Mutational analysis of a minibinder directed at a phage tail assembly chaperone

The target was a tail assembly chaperone from an uncultured Caudovirales phage, or possibly one domain of it: MITWKITQCDRLTADGFITTAHWTATAVDENYVASIYSTCSFAEGVLSIPYDEVTEQDVLNWCWASGVDKDTTESALAAQIELQKNPVQATGVPWSN

The starting design was a minibinder of 78 residues: MPRKSRRRRVIIIGHVNLDDDDDEARFEEAVEFAMDYARDVAREYFDDDDDDDDVIIEITVYGYTKKGIKVFSEIFRV

Computed backbone of the complex, before any changes:
Amino acid sequence: MITWKITQCDRLTADGFITTAHWTATAVDENYVASIYSTCSFAEGVLSIPYDEVTEQDVLNWCWASGVDKDTTESALAAQIELQKNPVQATGVPWSN
Amino acid sequence: MPRKSRRRRVIIIGHVNLDDDDDEARFEEAVEFAMDYARDVAREYFDDDDDDDDVIIEITVYGYTKKGIKVFSEIFRV
Repeated sequence: MITWKITQCDRLTADGFITTAHWTATAVDENYVASIYSTCSFAEGVLSIPYDEVTEQDVLNWCWASGVDKDTTESALAAQIELQKNPVQATGVPWSN
Repeated sequence: MPRKSRRRRVIIIGHVNLDDDDDEARFEEAVEFAMDYARDVAREYFDDDDDDDDVIIEITVYGYTKKGIKVFSEIFRV
């Protein structure tokens, strides 16, 4: 299961326009956690929702519409988990208990 | 004998678009966030596990500038 979160919004104090969102996407599989974090910047414009009424889902939807590729990010996380489960290299000795 | 379990791992990959060149303060803030976030994630998902296994934390942060890419990378155990 992949969980998306908004960890921070940067806003203009004059009108509450969100200029940048900070986000994470996290995949968990038993003993493995992989996470990507980044930012998404928004062009200045007319407010459609007052800042106090914006939800986390609203900001996530704006990120996905503004260049954050949801499918690619989730595929990258799944691939990272799979690599951890089935690494292509390993270190050790065959005689260890 | 039971099979060995794999060590628990937290992998954090950060991507930060820096403004114009040489925004070291902004890059350092991203690295500090990634370090704190990795510890929080390890605690959230693995703190209640009574096994003696360590948690391996791997962090990479990429800072993208007009001139190139800054990279922070660290691996440690908790």

The site centred on an exposed target strand running from Tyr32 to Thr39. The binder's first strand lay alongside it, with Arg9, Ile11, Ile13 and His15 forming backbone hydrogen bonds to target Asn31, Val33, Ser35 and Tyr37. The binder's first helix covered the adjoining sheet, including target Thr7, Thr24, Thr26 and Val28, while Gln80 and Gln84 of a target helix flanked the paired strands. All structures and effects described here came from computation, and none was measured by experiment. Each mutant was made from, and compared with, the best design so far, called the reference.

The first mutant, Lys4→Arg/Ile11→Val, had a higher predicted affinity than the starting design and became the reference. Binder position 4, in a loop, made no lasting target contact with either side chain. Val11 kept the backbone bonds to target Val33 and Ser35 and still rested against Gln80 and Gln84, but no longer reached Ala34. Binder Arg6 also lost its contacts with target Tyr32 and Lys85. These losses did not explain the gain, which could not be assigned to either mutation.

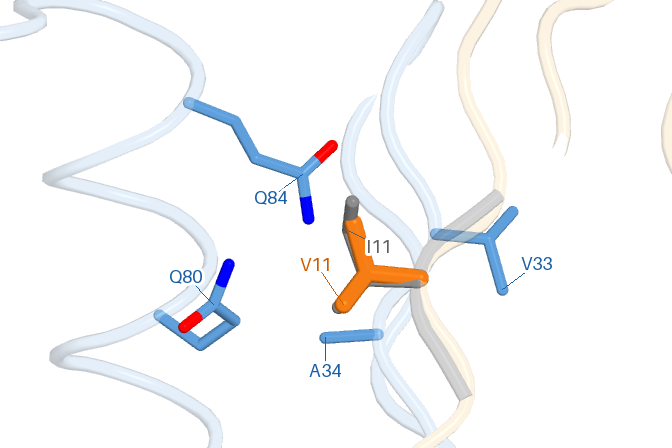
Ile11→Val beside target Val33, Ala34, Gln80 and Gln84, with the old side chain in gray, the new one in orange and target residues in blue. In every panel, a dashed line is a polar contact in that particular model; the text counts only contacts that most of the models share.

Arg7→Met/Val41→Ile left computed binding essentially unchanged and was not retained. Loop position 7 only grazed target Asn31 and Tyr32 in either form. On the helix, Ile41 lay against target Val33 as the valine had, suggesting that this hydrophobic contact could accommodate an extra methyl group.

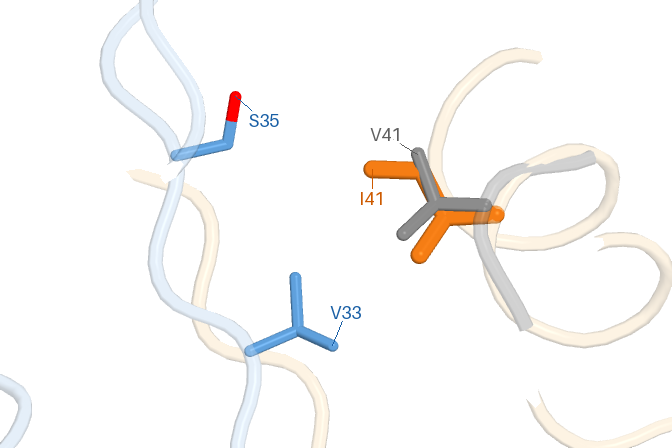
Val41→Ile with target Val33 and Ser35.

Arg8→Gln/Phe33→Tyr was predicted to diminish binding greatly. In the reference, binder Arg8 leaned on target Asn31, and Phe33 extended from the helix onto target Thr7, Thr24 and Tyr37. The mutant could not be placed reliably on the target. An added hydroxyl may have fitted poorly among these residues, although the loss of the arginine could equally have contributed.

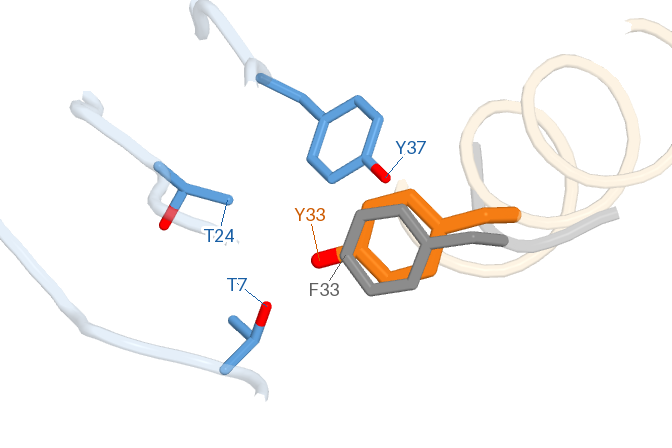
Phe33→Tyr with target Thr7, Thr24 and Tyr37.

With Phe33→Leu alone, computed binding went down. The leucine lost the packing against target Thr7 and Thr24 and merely brushed Gln8, His22 and Tyr37. Hydrophobicity alone therefore seemed insufficient here, perhaps because a flat ring could span more of the sheet than a shorter, branched side chain.

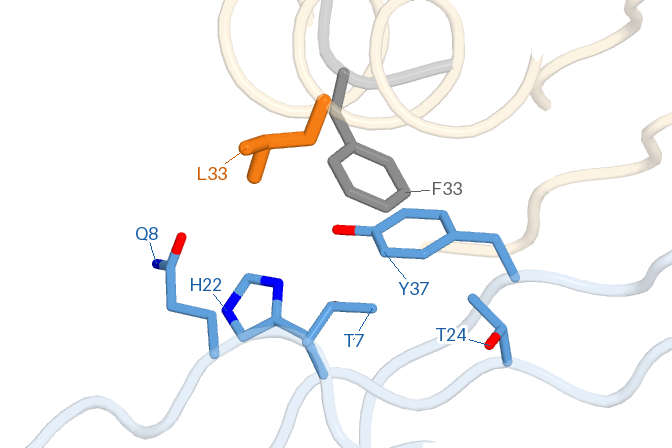
Phe33→Leu with target Thr7, Gln8, His22, Thr24 and Tyr37.

The predicted effect of Val16→Ala was negative. Neither side chain made a consistent target contact from this position in the binder strand, so the contacts gave no clear explanation. Valine favors strand conformations more than alanine does, and it may have helped to hold the binding edge in shape.

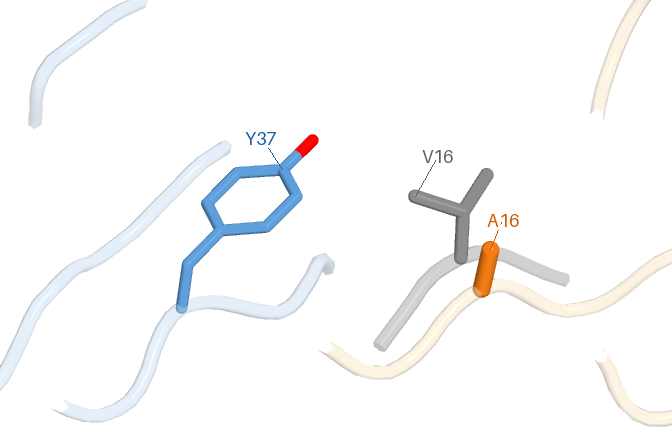
Val16→Ala near target Tyr37.

Ile12→Val was predicted to boost binding, and this mutant became the reference. Both residues made only marginal contact with target Ser35, so any benefit of the smaller side chain was probably indirect, perhaps through packing within the binder. A contact between binder Met1 and target Asn97 disappeared, but it had also vanished in neutral and unfavorable mutants and seemed incidental.

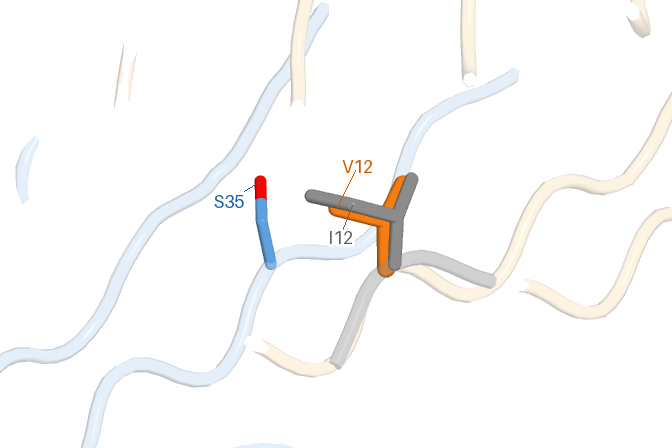
Ile12→Val next to target Ser35.

Predicted affinity was lower for His15→Glu. The glutamate preserved the backbone pairing with target Tyr37 and the hydrogen bond to Ser38, which left the decline unexplained by the contacts. A negative charge may have been less suitable than a largely neutral ring at this end of the paired strands.

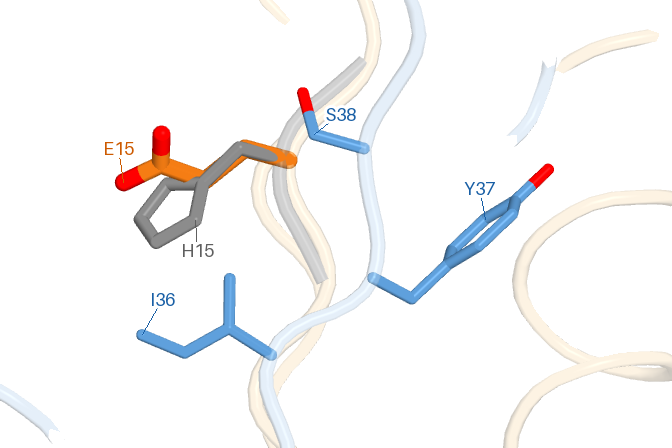
His15→Glu with target Ile36, Tyr37 and Ser38.

Computed binding fell sharply with Arg9→Tyr/Ala34→Pro, and no dependable arrangement of the complex emerged. Binder Arg9 had paired with the backbone of target Asn31 and Val33 and rested on Gln84, whereas Ala34 had no persistent target contact. Proline lacks the amide hydrogen needed within a helix, which made it a plausible cause, but this mutant could not separate the two mutations.

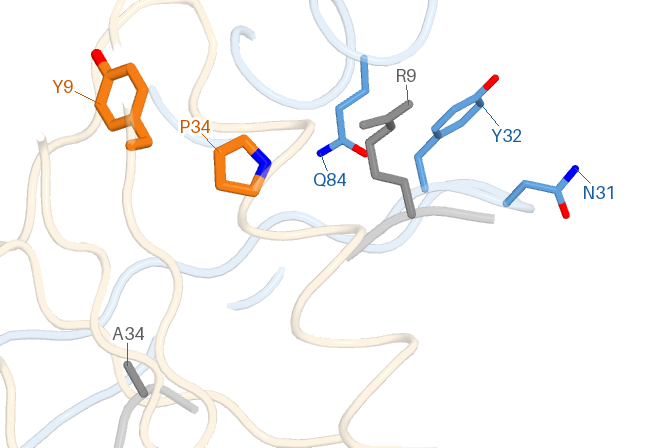
Arg9→Tyr/Ala34→Pro laid onto the pose of the earlier design, with target Asn31, Tyr32 and Gln84.

Val11→Ile/Phe33→Gln also had a strongly negative predicted effect. The restored isoleucine made the same contacts as the valine. Gln33 formed hydrogen bonds with target Gln8 and Tyr37 and still lay against the latter, but it gave up the packing on Thr7 and Thr24. Polar bonds apparently did not replace the coverage provided by the ring, although the reversion at position 11 may have shared the blame.

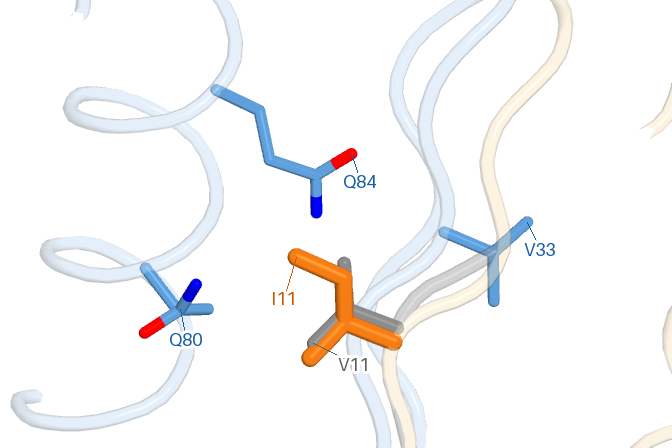
Val11→Ile with target Val33, Gln80 and Gln84.

Phe33→Leu, now made in the reference carrying Val12, again lowered predicted affinity. As before, the leucine only skimmed target Gln8, His22 and Tyr37. Binder Tyr37 gained a hydrogen bond to target Ser35, and binder Glu44 a salt bridge to target Lys5, but these did not compensate. The preference for phenylalanine thus held in both backgrounds.

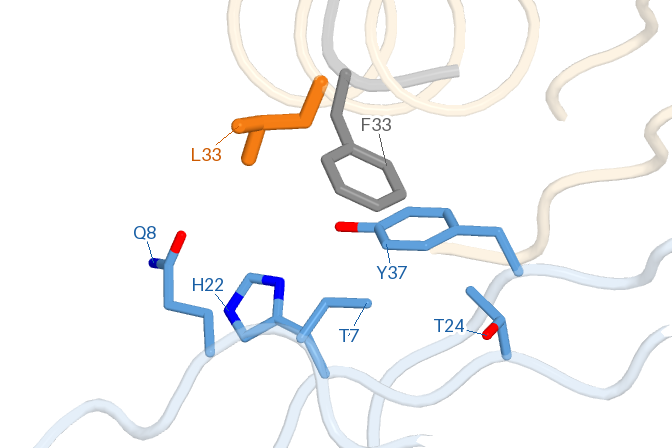
Phe33→Leu in the Val12 background, with target Thr7, Gln8, His22, Thr24 and Tyr37.

The predicted effect of Arg9→Tyr alone was neutral, and the reference stood. The backbone bonds to target Asn31 and Val33 persisted, while the side chain exchanged its contact with Gln84 for one with Tyr32. Because strand pairing uses main-chain atoms, it could plausibly accommodate either residue. This tolerance implicated the proline in the earlier Arg9→Tyr/Ala34→Pro mutant.

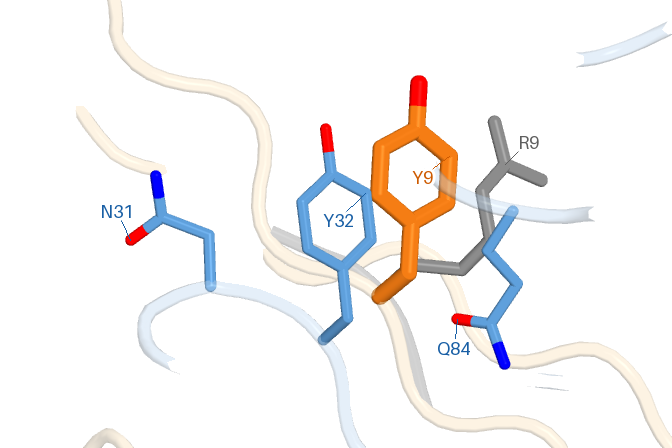
Arg9→Tyr with target Asn31, Tyr32 and Gln84.

For Val16→Tyr/Tyr45→Asp, predicted affinity was much lower, and the position of the binder became uncertain. In this reference, binder Val16 touched target Tyr37, and binder Tyr45 covered target Val28 and Val33. A short, charged aspartate would be a poor partner for these valines, and a tyrosine at position 16 might have crowded its surroundings. Their separate contributions remained unresolved.

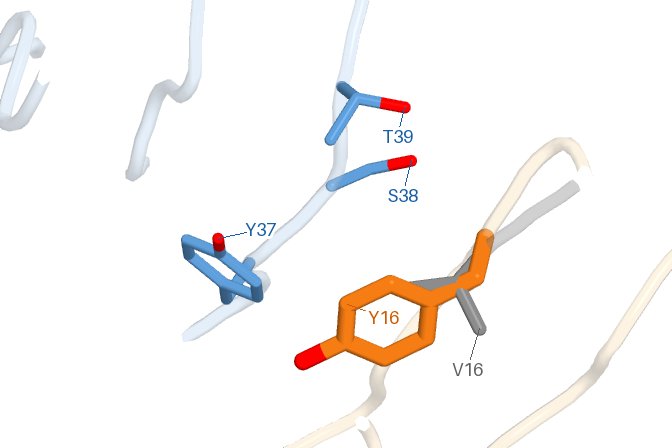
Val16→Tyr with target Tyr37, Ser38 and Thr39.

Computed binding went up with Arg9→Tyr/Tyr37→His, and both mutations passed into the new reference. Binder Tyr9 again lay against target Tyr32. On the binder helix, Tyr37 had been hydrogen bonded to target Thr24 and Thr26. The histidine kept the packing on Thr24 but bonded to Ser35 instead, and binder Val10 lost its contact with target Val33. Since Arg9→Tyr had been neutral by itself, the gain pointed to the histidine, alone or in combination with Tyr9. Its smaller polar ring may have fitted this hydroxyl-rich surface better.

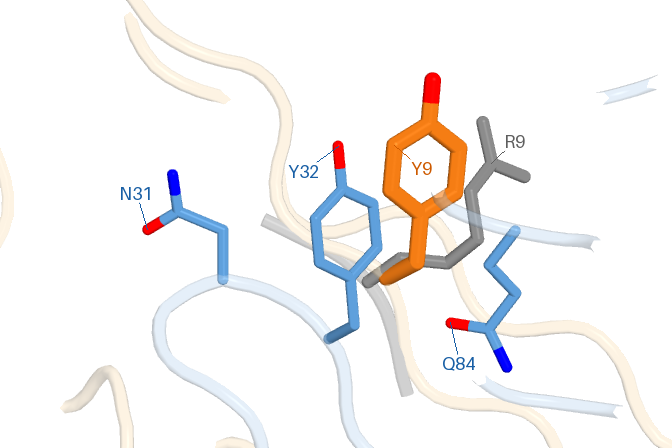
Arg9→Tyr, from the mutant that also carried Tyr37→His, with target Asn31, Tyr32 and Gln84.

Ala34→Pro on its own was predicted to diminish binding severely. The proline gained a contact with target Tyr37, binder Val10 regained target Val33, and binder Glu44 formed a salt bridge with target Lys5. However, binder Phe33 came away from target Thr7 and Thr24, and binder Tyr45 from target Val33. Losses so far apart along the helix suggested that proline had distorted or displaced it.

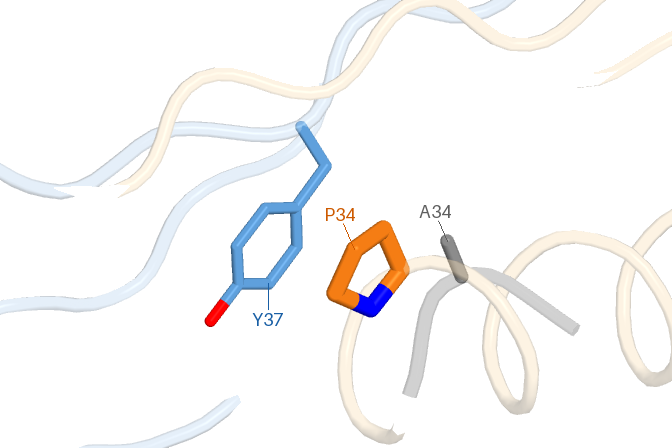
Ala34→Pro beside target Tyr37.

Arg6→Asn/Gly14→Ile gave a far lower predicted affinity. Binder position 6 lost only a glancing contact with target Asn31. In the strand, Ile14 pressed against target Tyr37, which the glycine had scarcely reached. Binder Tyr45 gained a contact with target Thr26, but Phe33 again lost target Thr7 and Thr24. The isoleucine may have intruded on space needed to seat the phenylalanine, though it was not tested alone.

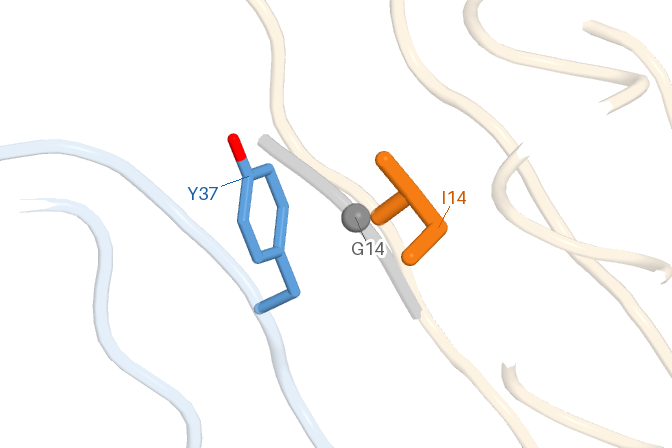
Gly14→Ile beside target Tyr37.

Val11→Thr/Ile13→Thr made little difference to computed binding and was not carried forward. Both threonines maintained the strand pairing. Binder Thr11 replaced packing on target Gln80 and Gln84 with a hydrogen bond to Gln84, and Thr13 added one to Gln80. Threonine shares the β-branched shape of the residues it replaced, and the new bonds may have roughly balanced the lost nonpolar contact.

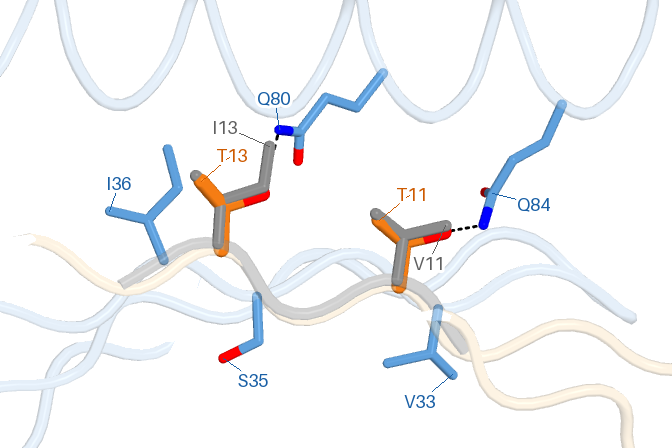
Val11→Thr/Ile13→Thr with target Val33, Ser35, Ile36, Gln80 and Gln84.

Arg7→Gln/Gly14→Glu reduced computed binding drastically and yielded no trustworthy model of the complex. Binder Arg7 had made only faint contact with target Asn31, as had Gly14 with target Tyr37. Position 7 had accepted methionine in an earlier mutant, so the glutamate was the likelier cause. Like isoleucine, it placed a side chain where glycine had none, although neither mutation was isolated.

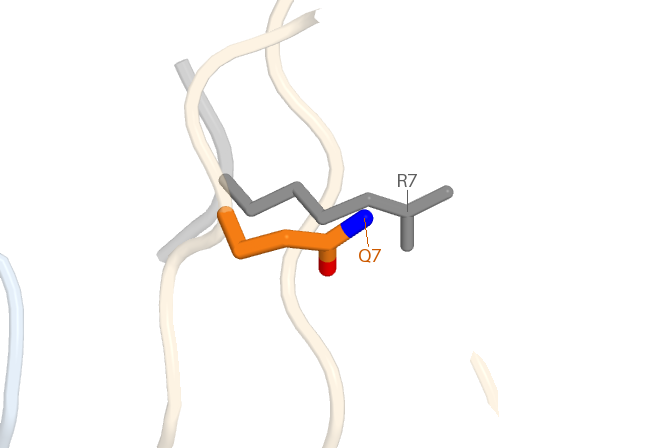
Arg7→Gln, with no target residue close enough to be drawn.

The best design overall carried Lys4→Arg/Arg9→Tyr/Ile11→Val/Ile12→Val/Tyr37→His. Its predicted affinity was much higher than that of the starting design, and its interface was modelled with confidence.

Its sequence was: MPRRSRRRYVVVIGHVNLDDDDDEARFEEAVEFAMDHARDVAREYFDDDDDDDDVIIEITVYGYTKKGIKVFSEIFRV

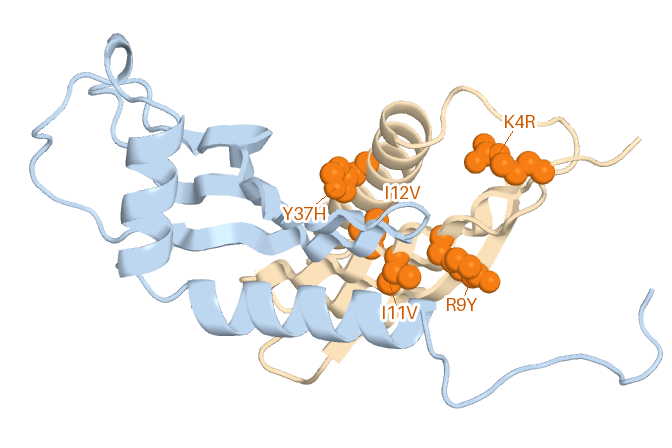
The whole final complex, with the target in pale blue, the binder in pale orange and the side chains that differ from the start as orange spheres.

Taken together, the predictions favored a binder that extended the target's sheet and covered it with an intact helix. Binder positions 9, 11, 13 and 15 carried the backbone pairing. Position 9 accepted arginine or tyrosine, positions 11 and 13 accepted β-branched residues including a pair of threonines, and histidine was preferred to glutamate at 15. Valine was favored over isoleucine at 12 and over alanine at 16, and glycine appeared safest at 14.

On the binder helix, the models favored phenylalanine at 33, spanning target Thr7, Thr24 and Tyr37, and histidine at 37, alongside Tyr9, to meet target Thr24 and Ser35. Binder Val41, Tyr45 and Phe46 supplied nonpolar cover for target Val33, with Tyr45 also reaching Val28. The predictions argued against leucine at 33 and proline at 34 and, less directly, against polar groups at 33, bulk at 14 or 16 and aspartate at 45. No mutant that lost the packing of position 33 on the target's threonines recovered its predicted affinity through new contacts elsewhere.